Tuning a minibinder against ribonuclease VapC

The starting design is a 92-residue minibinder that lays its first helix, the following loop and its first strand against ribonuclease VapC from Campylobacterota. All structures and binding effects here are computed, not measured.

Target: MILLDTNILIQILKGDKITTDKVESLPESIAISSISAMELYYGAFNKKEVRKIEKFISLFEIIHLSREISTKSIKLIQTYAKSHNLDIPDSLIASTAIVNRCKLLTYNVRDFKYIDGIELS

Starting design: QLSEEIIEARQLARRLAFELFYALNDDDDDDLYFISARVREVESDDGDNDILILEFYVRDRDGNIVGRFYFDFGDDDPQSAFRLFLRRIRSQ

Structure prediction before any mutation:
Amino acid sequence: MILLDTNILIQILKGDKITTDKVESLPESIAISSISAMELYYGAFNKKEVRKIEKFISLFEIIHLSREISTKSIKLIQTYAKSHNLDIPDSLIASTAIVNRCKLLTYNVRDFKYIDGIELS
Amino acid sequence: QLSEEIIEARQLARRLAFELFYALNDDDDDDLYFISARVREVESDDGDNDILILEFYVRDRDGNIVGRFYFDFGDDDPQSAFRLFLRRIRSQ
Repeated sequence: MILLDTNILIQILKGDKITTDKVESLPESIAISSISAMELYYGAFNKKEVRKIEKFISLFEIIHLSREISTKSIKLIQTYAKSHNLDIPDSLIASTAIVNRCKLLTYNVRDFKYIDGIELS
Repeated sequence: QLSEEIIEARQLARRLAFELFYALNDDDDDDLYFISARVREVESDDGDNDILILEFYVRDRDGNIVGRFYFDFGDDDPQSAFRLFLRRIRSQ
């Protein structure tokens, strides 16, 4: 299973052909974090865009937060926030991937590659 | 053998789901369309092979199914069936 990062989802939403073709060609099943769903909604300009994002999100399986993901994120923030500027959304997305044994697909490999236990697609 | 067909069916389901999303959400329409797509393995009536069914559900805001599209991955022409389905949805 491959977890899609928020920046991948933004490019699919915009209809970017390179990103869309890449995700379509993946042999694995795909999912998104509830954090990425929240980030898409948070970035909406108005209620019309919120409705478009709601329809878009329905295309994907959502991996919801859990106690295990939360506990992992606390440890990731403790370890990497000051050394690598790991922020809260990225810690939760990384923890979702690690706990669920997913590969993470992202355009920001630099922001994740240092995290112990992460597997990048 | 089966894993290759499942991979191909998933890739096709994703492509068609994205095409459906772009086609239905290009308008300034009051109706909302929620799309779910999945691949199901179904035992054939003959018992010879499992068949792969691509299922698409189009729902309104209340969760009511306003459109259903499915095809046999091995038998149906997905392009023709998909265009017919899209025409039905748009003509409401």

Residues belong to the binder unless marked as the target's. On the helix, F18 and F21 settle against a largely hydrophobic patch that includes target I12, L13, V23, F56, L59 and F60, while Q11, R14 and Y22 hydrogen-bond to target backbone. The loop and strand face the target helix carrying K48, R51, K55 and S58. Each mutant is built on and compared with the reference, the best design so far.

1. Q: R10, on the first helix, grazes target P27 and S29, and loop residue D28 forms a salt bridge with target K48. Does R10K+D28Q improve, impair or maintain binding? A: It likely impairs it. No reliable pose emerges. Neutral glutamine cannot keep the salt bridge, a plausible cost, though R10K may contribute.

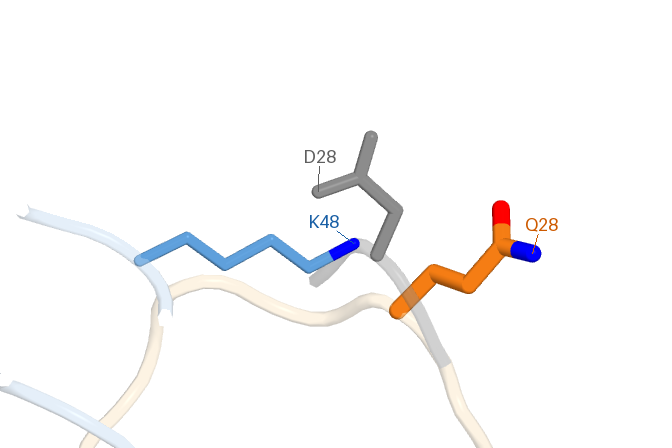
D28Q beside target K48, with the old side chain gray, the new one orange and target residues blue. Dashes in these pictures mark polar contacts in a single prediction; the discussion ignores those that don't recur across predictions.

2. Q: Helix residue Q11 hydrogen-bonds to the backbone of target S25, and strand residue F34 rests on target E54, K55 and S58. Is Q11E+F34M a worse binder than the reference? A: Yes, it is predicted to bind far worse. Its placement is uncertain. Glutamate lacks glutamine's hydrogen-bond donor and methionine lacks the flat ring, so either could be responsible.

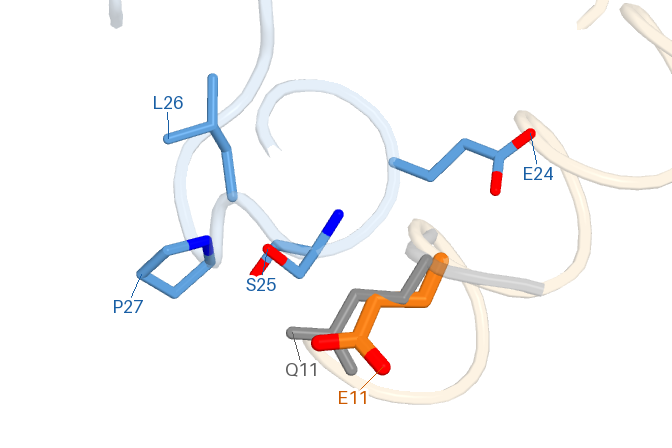
Q11E with target E24, S25, L26 and P27.

3. Q: L2 has no lasting target contact, while R14 hydrogen-bonds to the backbone of target V23, E24, L26 and E28. Can L2P+R14K out-bind the reference? A: Yes, in the prediction it can, and it becomes the reference. K14 keeps the bonds to target L26 and E28 and lies against target V23, E24 and I30. Lysine's compact charged tip may suit this cluster of carbonyls, although P2, still away from the interface, could also matter.

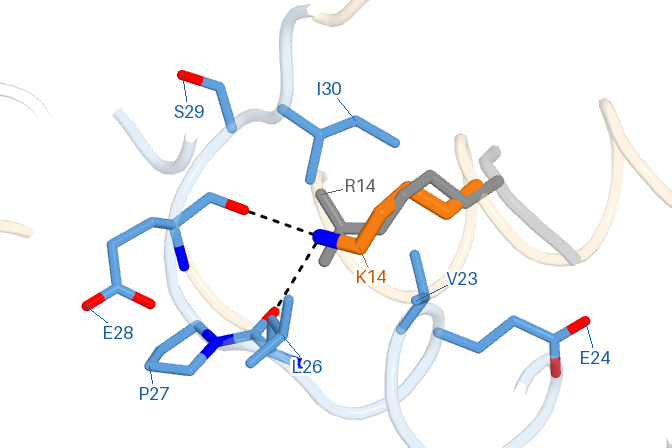
R14K with target V23, E24 and L26 through I30.

4. Q: On the first helix, I7 leans on target P27 and D27 has no regular partner. Would you expect I7V+D27W to destabilise the complex? A: Yes, likely by a large margin. No convincing pose is found. Valine may cover the proline less well, or tryptophan may crowd the helix's end.

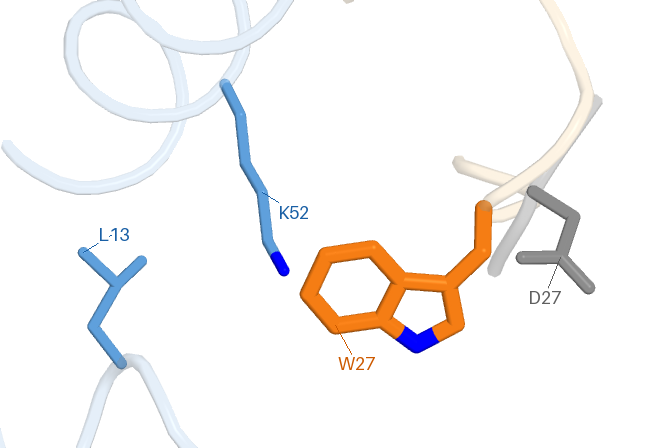
D27W laid onto the earlier design's pose, with target L13 and K52.

5. Q: I7 touches target P27, and K14 bonds to the backbone of target L26 and E28. What does I7Q+K14S do to binding? A: It likely impairs it severely. The pose is unresolved. Serine is probably too short to replace lysine, and glutamine is a more polar partner for the proline ring.

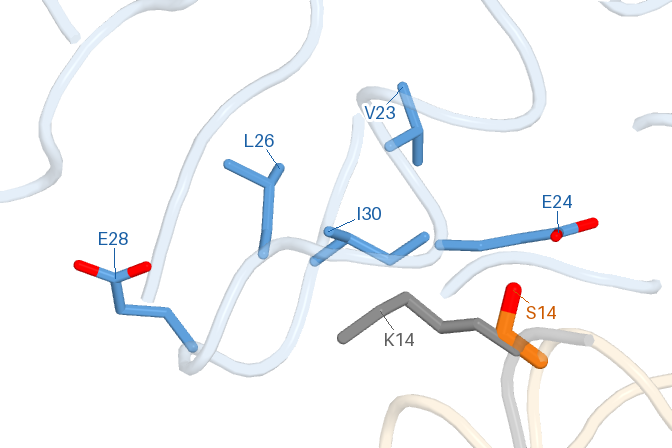
K14S laid onto the earlier design's pose, with target V23, E24, L26, E28 and I30.

6. Q: Helix residue N25 hydrogen-bonds to target K55, while strand residue V39 makes no consistent contact. Does N25E+V39I bind worse than the reference? A: No, it is predicted to bind better, and both swaps are kept. E25 forms a salt bridge with target K52, and I39 stays off the interface. An acid facing this lysine-rich helix is the likelier explanation.

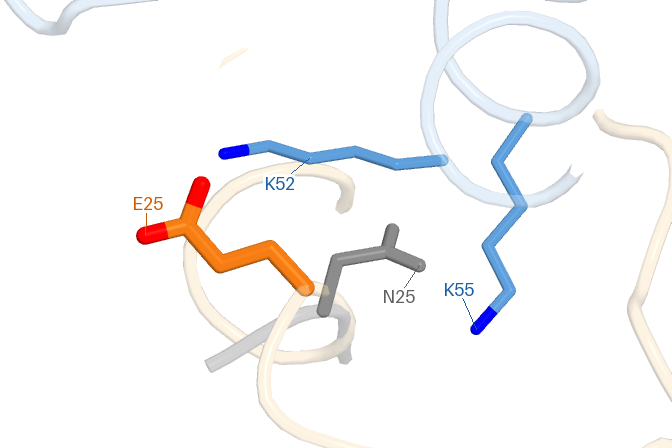
N25E with target K52 and K55.

7. Q: I7 rests on target P27, and loop residue L32 on target R51, E54 and K55. Can I7T+L32D beat the reference? A: No, its predicted binding falls short. T7 still meets the proline, but D32 only brushes target R51 and K55, and R10 loses a hydrogen bond it had formed to the backbone of target P27. Packing seems to be surrendered without a charge pair in return.

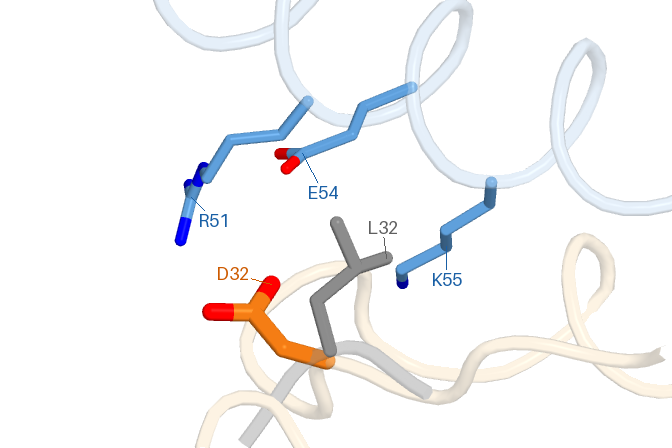
L32D with target R51, E54 and K55.

8. Q: R10 bonds to the backbone of target P27, and helix residue A17 skims target L59. Should R10N+A17S destabilise the complex? A: No, stability likely stays about the same, and the reference stands. N10 keeps the bond and the packing on target E28 and S29, while S17 remains marginal. Arginine's charge appears dispensable here.

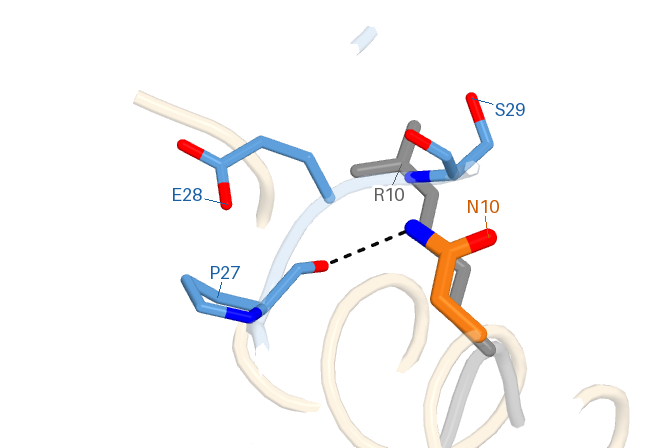
R10N with target P27, E28 and S29.

9. Q: L32 lies against target R51, E54 and K55, while strand residue I35 touches target L59 and makes a backbone hydrogen bond to target S58. How does L32D+I35V affect binding? A: It likely improves it, giving a new reference. D32 now forms salt bridges with target R51 and K55, and V35 keeps the leucine contact without the hydrogen bond. The contrast with mutant 7 suggests that I7T was costly there, or that valine helps the aspartate settle.

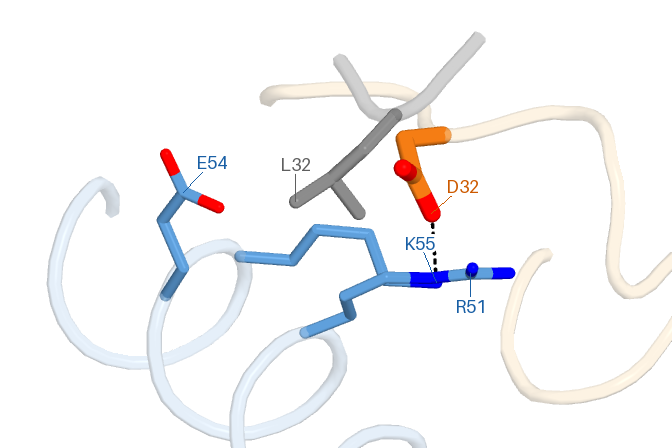
L32D with target R51, E54 and K55.

10. Q: A17 grazes target L59, and loop residue D29 has no stable partner. Is A17S+D29P a weaker binder? A: No, it is modelled as stronger and carried forward. S17 changes little, but the backbones of P29 and D31 now hydrogen-bond to target K55, which D32 releases. Proline may hold the loop in a useful shape, though it is not tested alone.

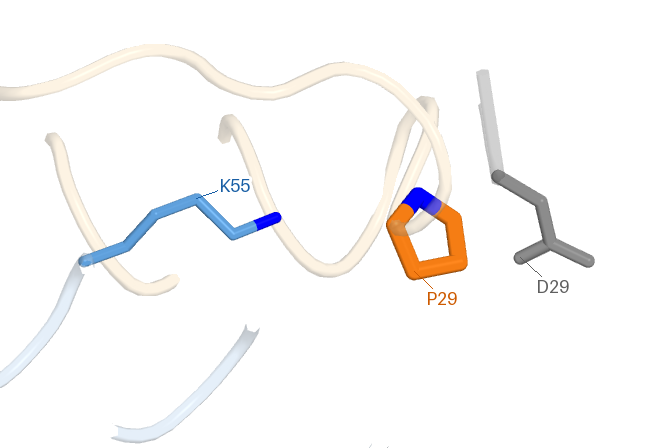
D29P with target K55, the old binder laid onto the new pose.

11. Q: K14 bonds to the backbone of target L26 and E28, and E25 now pairs with target K55. Can K14D+E25Y outdo the reference? A: No, it is predicted to fall far short. No dependable pose results. Aspartate cannot donate hydrogen bonds to carbonyls and tyrosine cannot form the salt bridge, so both anchors are probably lost.

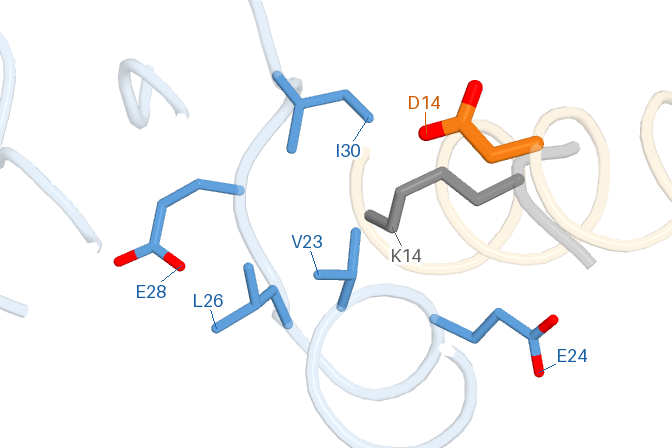
K14D laid onto the earlier design's pose, with target V23, E24, L26, E28 and I30.

12. Q: Helix residue R15 contacts target E24, and V35 contacts target L59. Would R15P+V35Y destabilise the complex? A: Yes, likely severely. The binder cannot be placed with confidence. A mid-helix proline may distort the main binding element, and tyrosine may be too bulky beside the leucine.

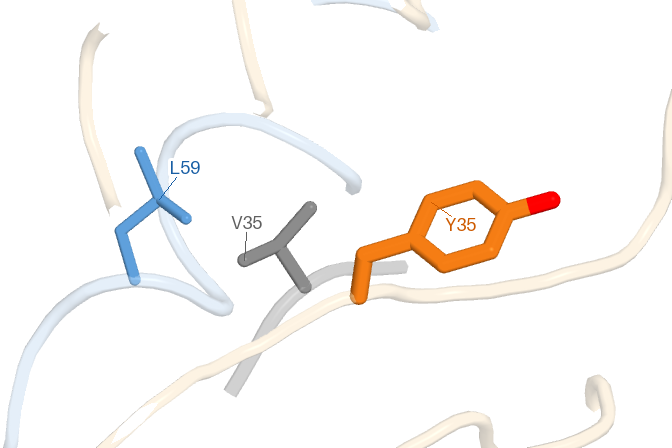
V35Y with target L59.

13. Q: R10 bonds to the backbone of target P27, while Y22 bonds to that of target I12 and covers target G15. Does R10N+Y22N help, hurt or preserve binding? A: It likely preserves it, and is not adopted. N10 keeps its bond, but N22 loses touch. The loop gives up its backbone bonds to target R51 and K55, while D27 pairs with target K48 and P29 and D32 gain packing, perhaps in compensation.

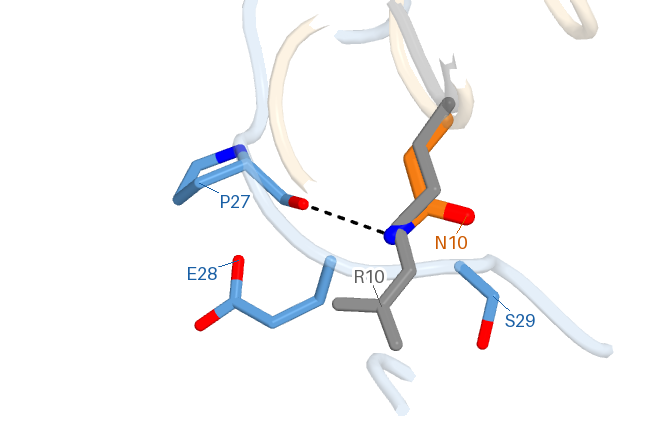
R10N with target P27, E28 and S29.

14. Q: K14 bonds to target L26 and E28, and S17 lightly touches target L59. Does K14R+S17N bind worse than the reference? A: Yes, it is predicted to. R14 adds backbone bonds to target V23 and E24, and N17 presses on target L59. However, F18 leaves that leucine, and E25 and P29 lose their links to target K55. The larger side chains may shift the helix.

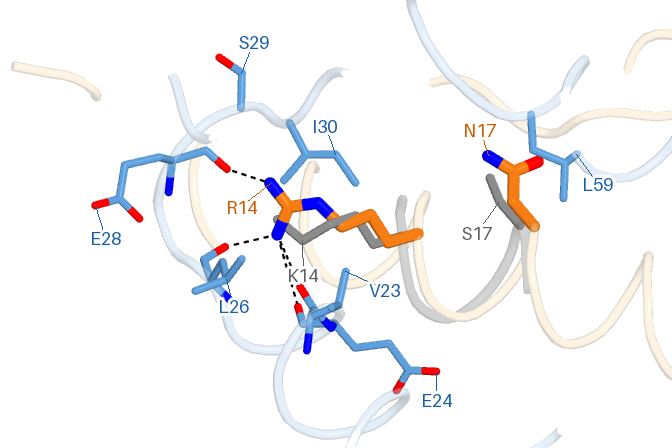
K14R and S17N with target V23, E24, L26, E28, S29, I30 and L59.

15. Q: I7 sits on target P27, and F34 on target E54, K55 and S58. Can I7T+F34Y out-bind the reference? A: No, it comes out weaker in the prediction. Y34 adds a hydrogen bond to target E54 and T7 keeps its contact, but D30 loses its backbone bond to target R51. R10 also lets go of target P27, as in mutant 7, casting suspicion on threonine.

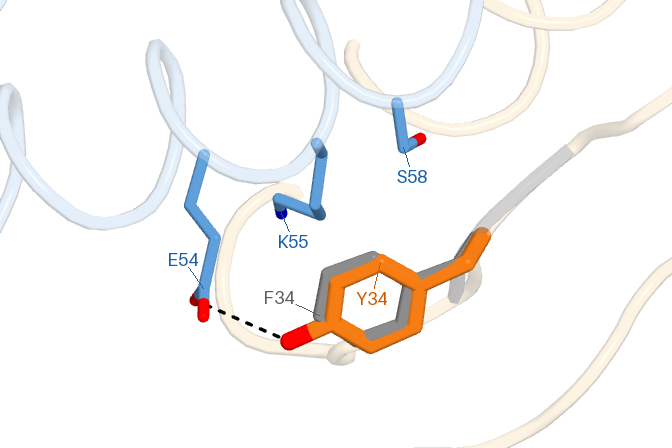
F34Y with target E54, K55 and S58.

16. Q: D31 bonds through its backbone to target K55, and F82, on the second helix, has no lasting target contact. Would you expect D31A+F82A to destabilise the complex? A: No, the complex is likely stabilised, and this becomes the reference. A31 keeps the bond, which needs no side chain, A82 stays clear, and F18 gains contact with target T20. These small changes do not clearly explain the gain.

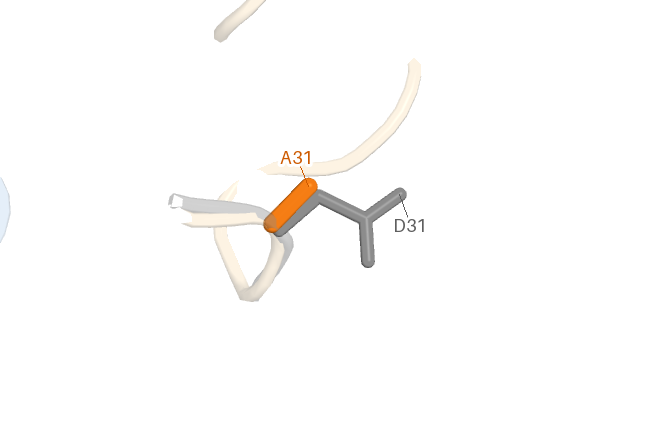
D31A, with no target residue close enough to draw.

17. Q: R10 bonds to the backbone of target P27, and K14 to that of target L26 and E28. What does R10F+K14R do to binding? A: It likely impairs it. F10 loses touch with the target and F34 slips off target S58, although R14 regains its extra bonds. Phenylalanine's side chain cannot hydrogen-bond, and arginine again seems to offer no advantage over lysine.

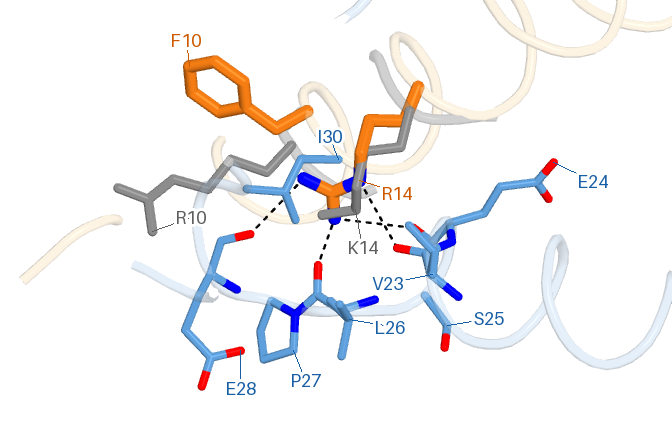
K14R and R10F with target V23 through E28, and I30.

18. Q: R10 bonds to target P27 and touches target E28 and S29, while D50, on the second strand, has no regular contact. Is R10N+D50N a worse binder? A: No, predicted binding is about the same, and the reference stays. N10 preserves those contacts, N50 makes none, and V35 gains a backbone bond to target S58. Asparagine again appears an adequate substitute at position 10.

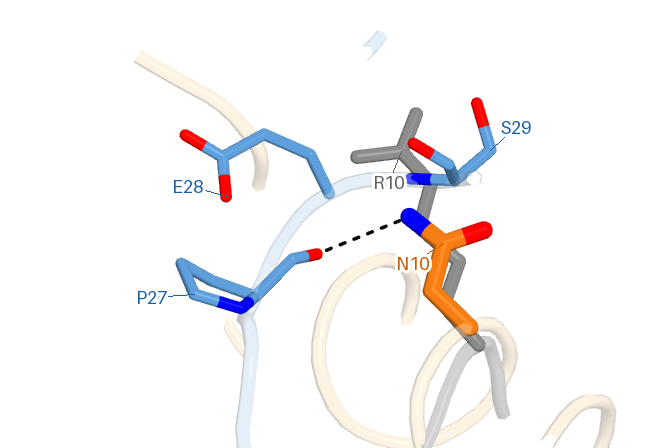
R10N with target P27, E28 and S29.

19. Q: A31 bonds through its backbone to target K55, and V35 rests on target L59. Can A31W+V35Q beat the reference? A: No, it is predicted to fall far short. Both contacts persist, though F34 leaves target S58, so contacts alone hardly explain the drop. Tryptophan may strain the loop, or polar glutamine may suit the leucine poorly.

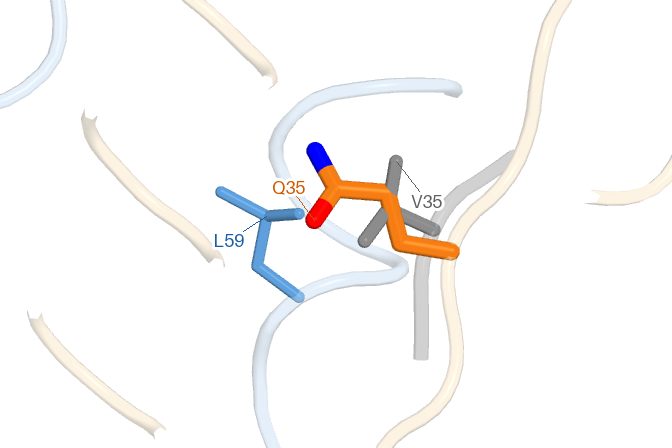
V35Q with target L59.

The best design overall is mutant 16, which carries L2P+R14K+A17S+N25E+D29P+D31A+L32D+I35V+F82A along with V39I. Its interface is confidently modelled, and it is predicted to bind far better than the start.

Final design: QPSEEIIEARQLAKRLSFELFYALEDDDPDADYFVSARIREVESDDGDNDILILEFYVRDRDGNIVGRFYFDFGDDDPQSAARLFLRRIRSQ

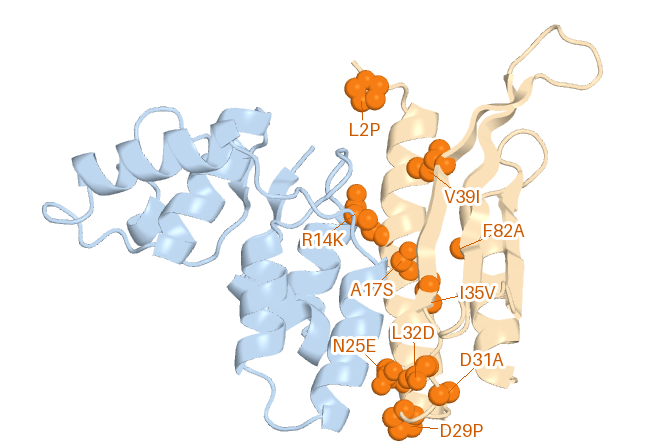
The final complex, with the target pale blue, the binder pale orange and side chains that differ from the start as orange spheres.

What does this target want? Since swaps come in pairs, preferences at single positions are inferences. The predicted interface centres on the aromatic rings of F18 and F21, never varied here, against the hydrophobic patch. Along the exposed backbone of target residues 23 to 28, the predictions favor hydrogen-bond donors: lysine at 14, glutamine at 11, and arginine or asparagine at 10, with isoleucine at 7 covering target P27.

Facing target R51, K52 and K55, they favor acids at 25 and 32 and a loop, with P29 and A31, that offers its backbone for hydrogen bonds. On the strand, they favor F34 and a compact hydrophobic residue at 35 against target L59. They argue against short or acidic residues at 14, smaller or polar ones at 7, proline within the binding helix, tryptophan at 27 or 31, and bulky or polar residues at 35. Extra hydrogen bonds, like those of R14 and Y34, do not by themselves bring better predicted binding.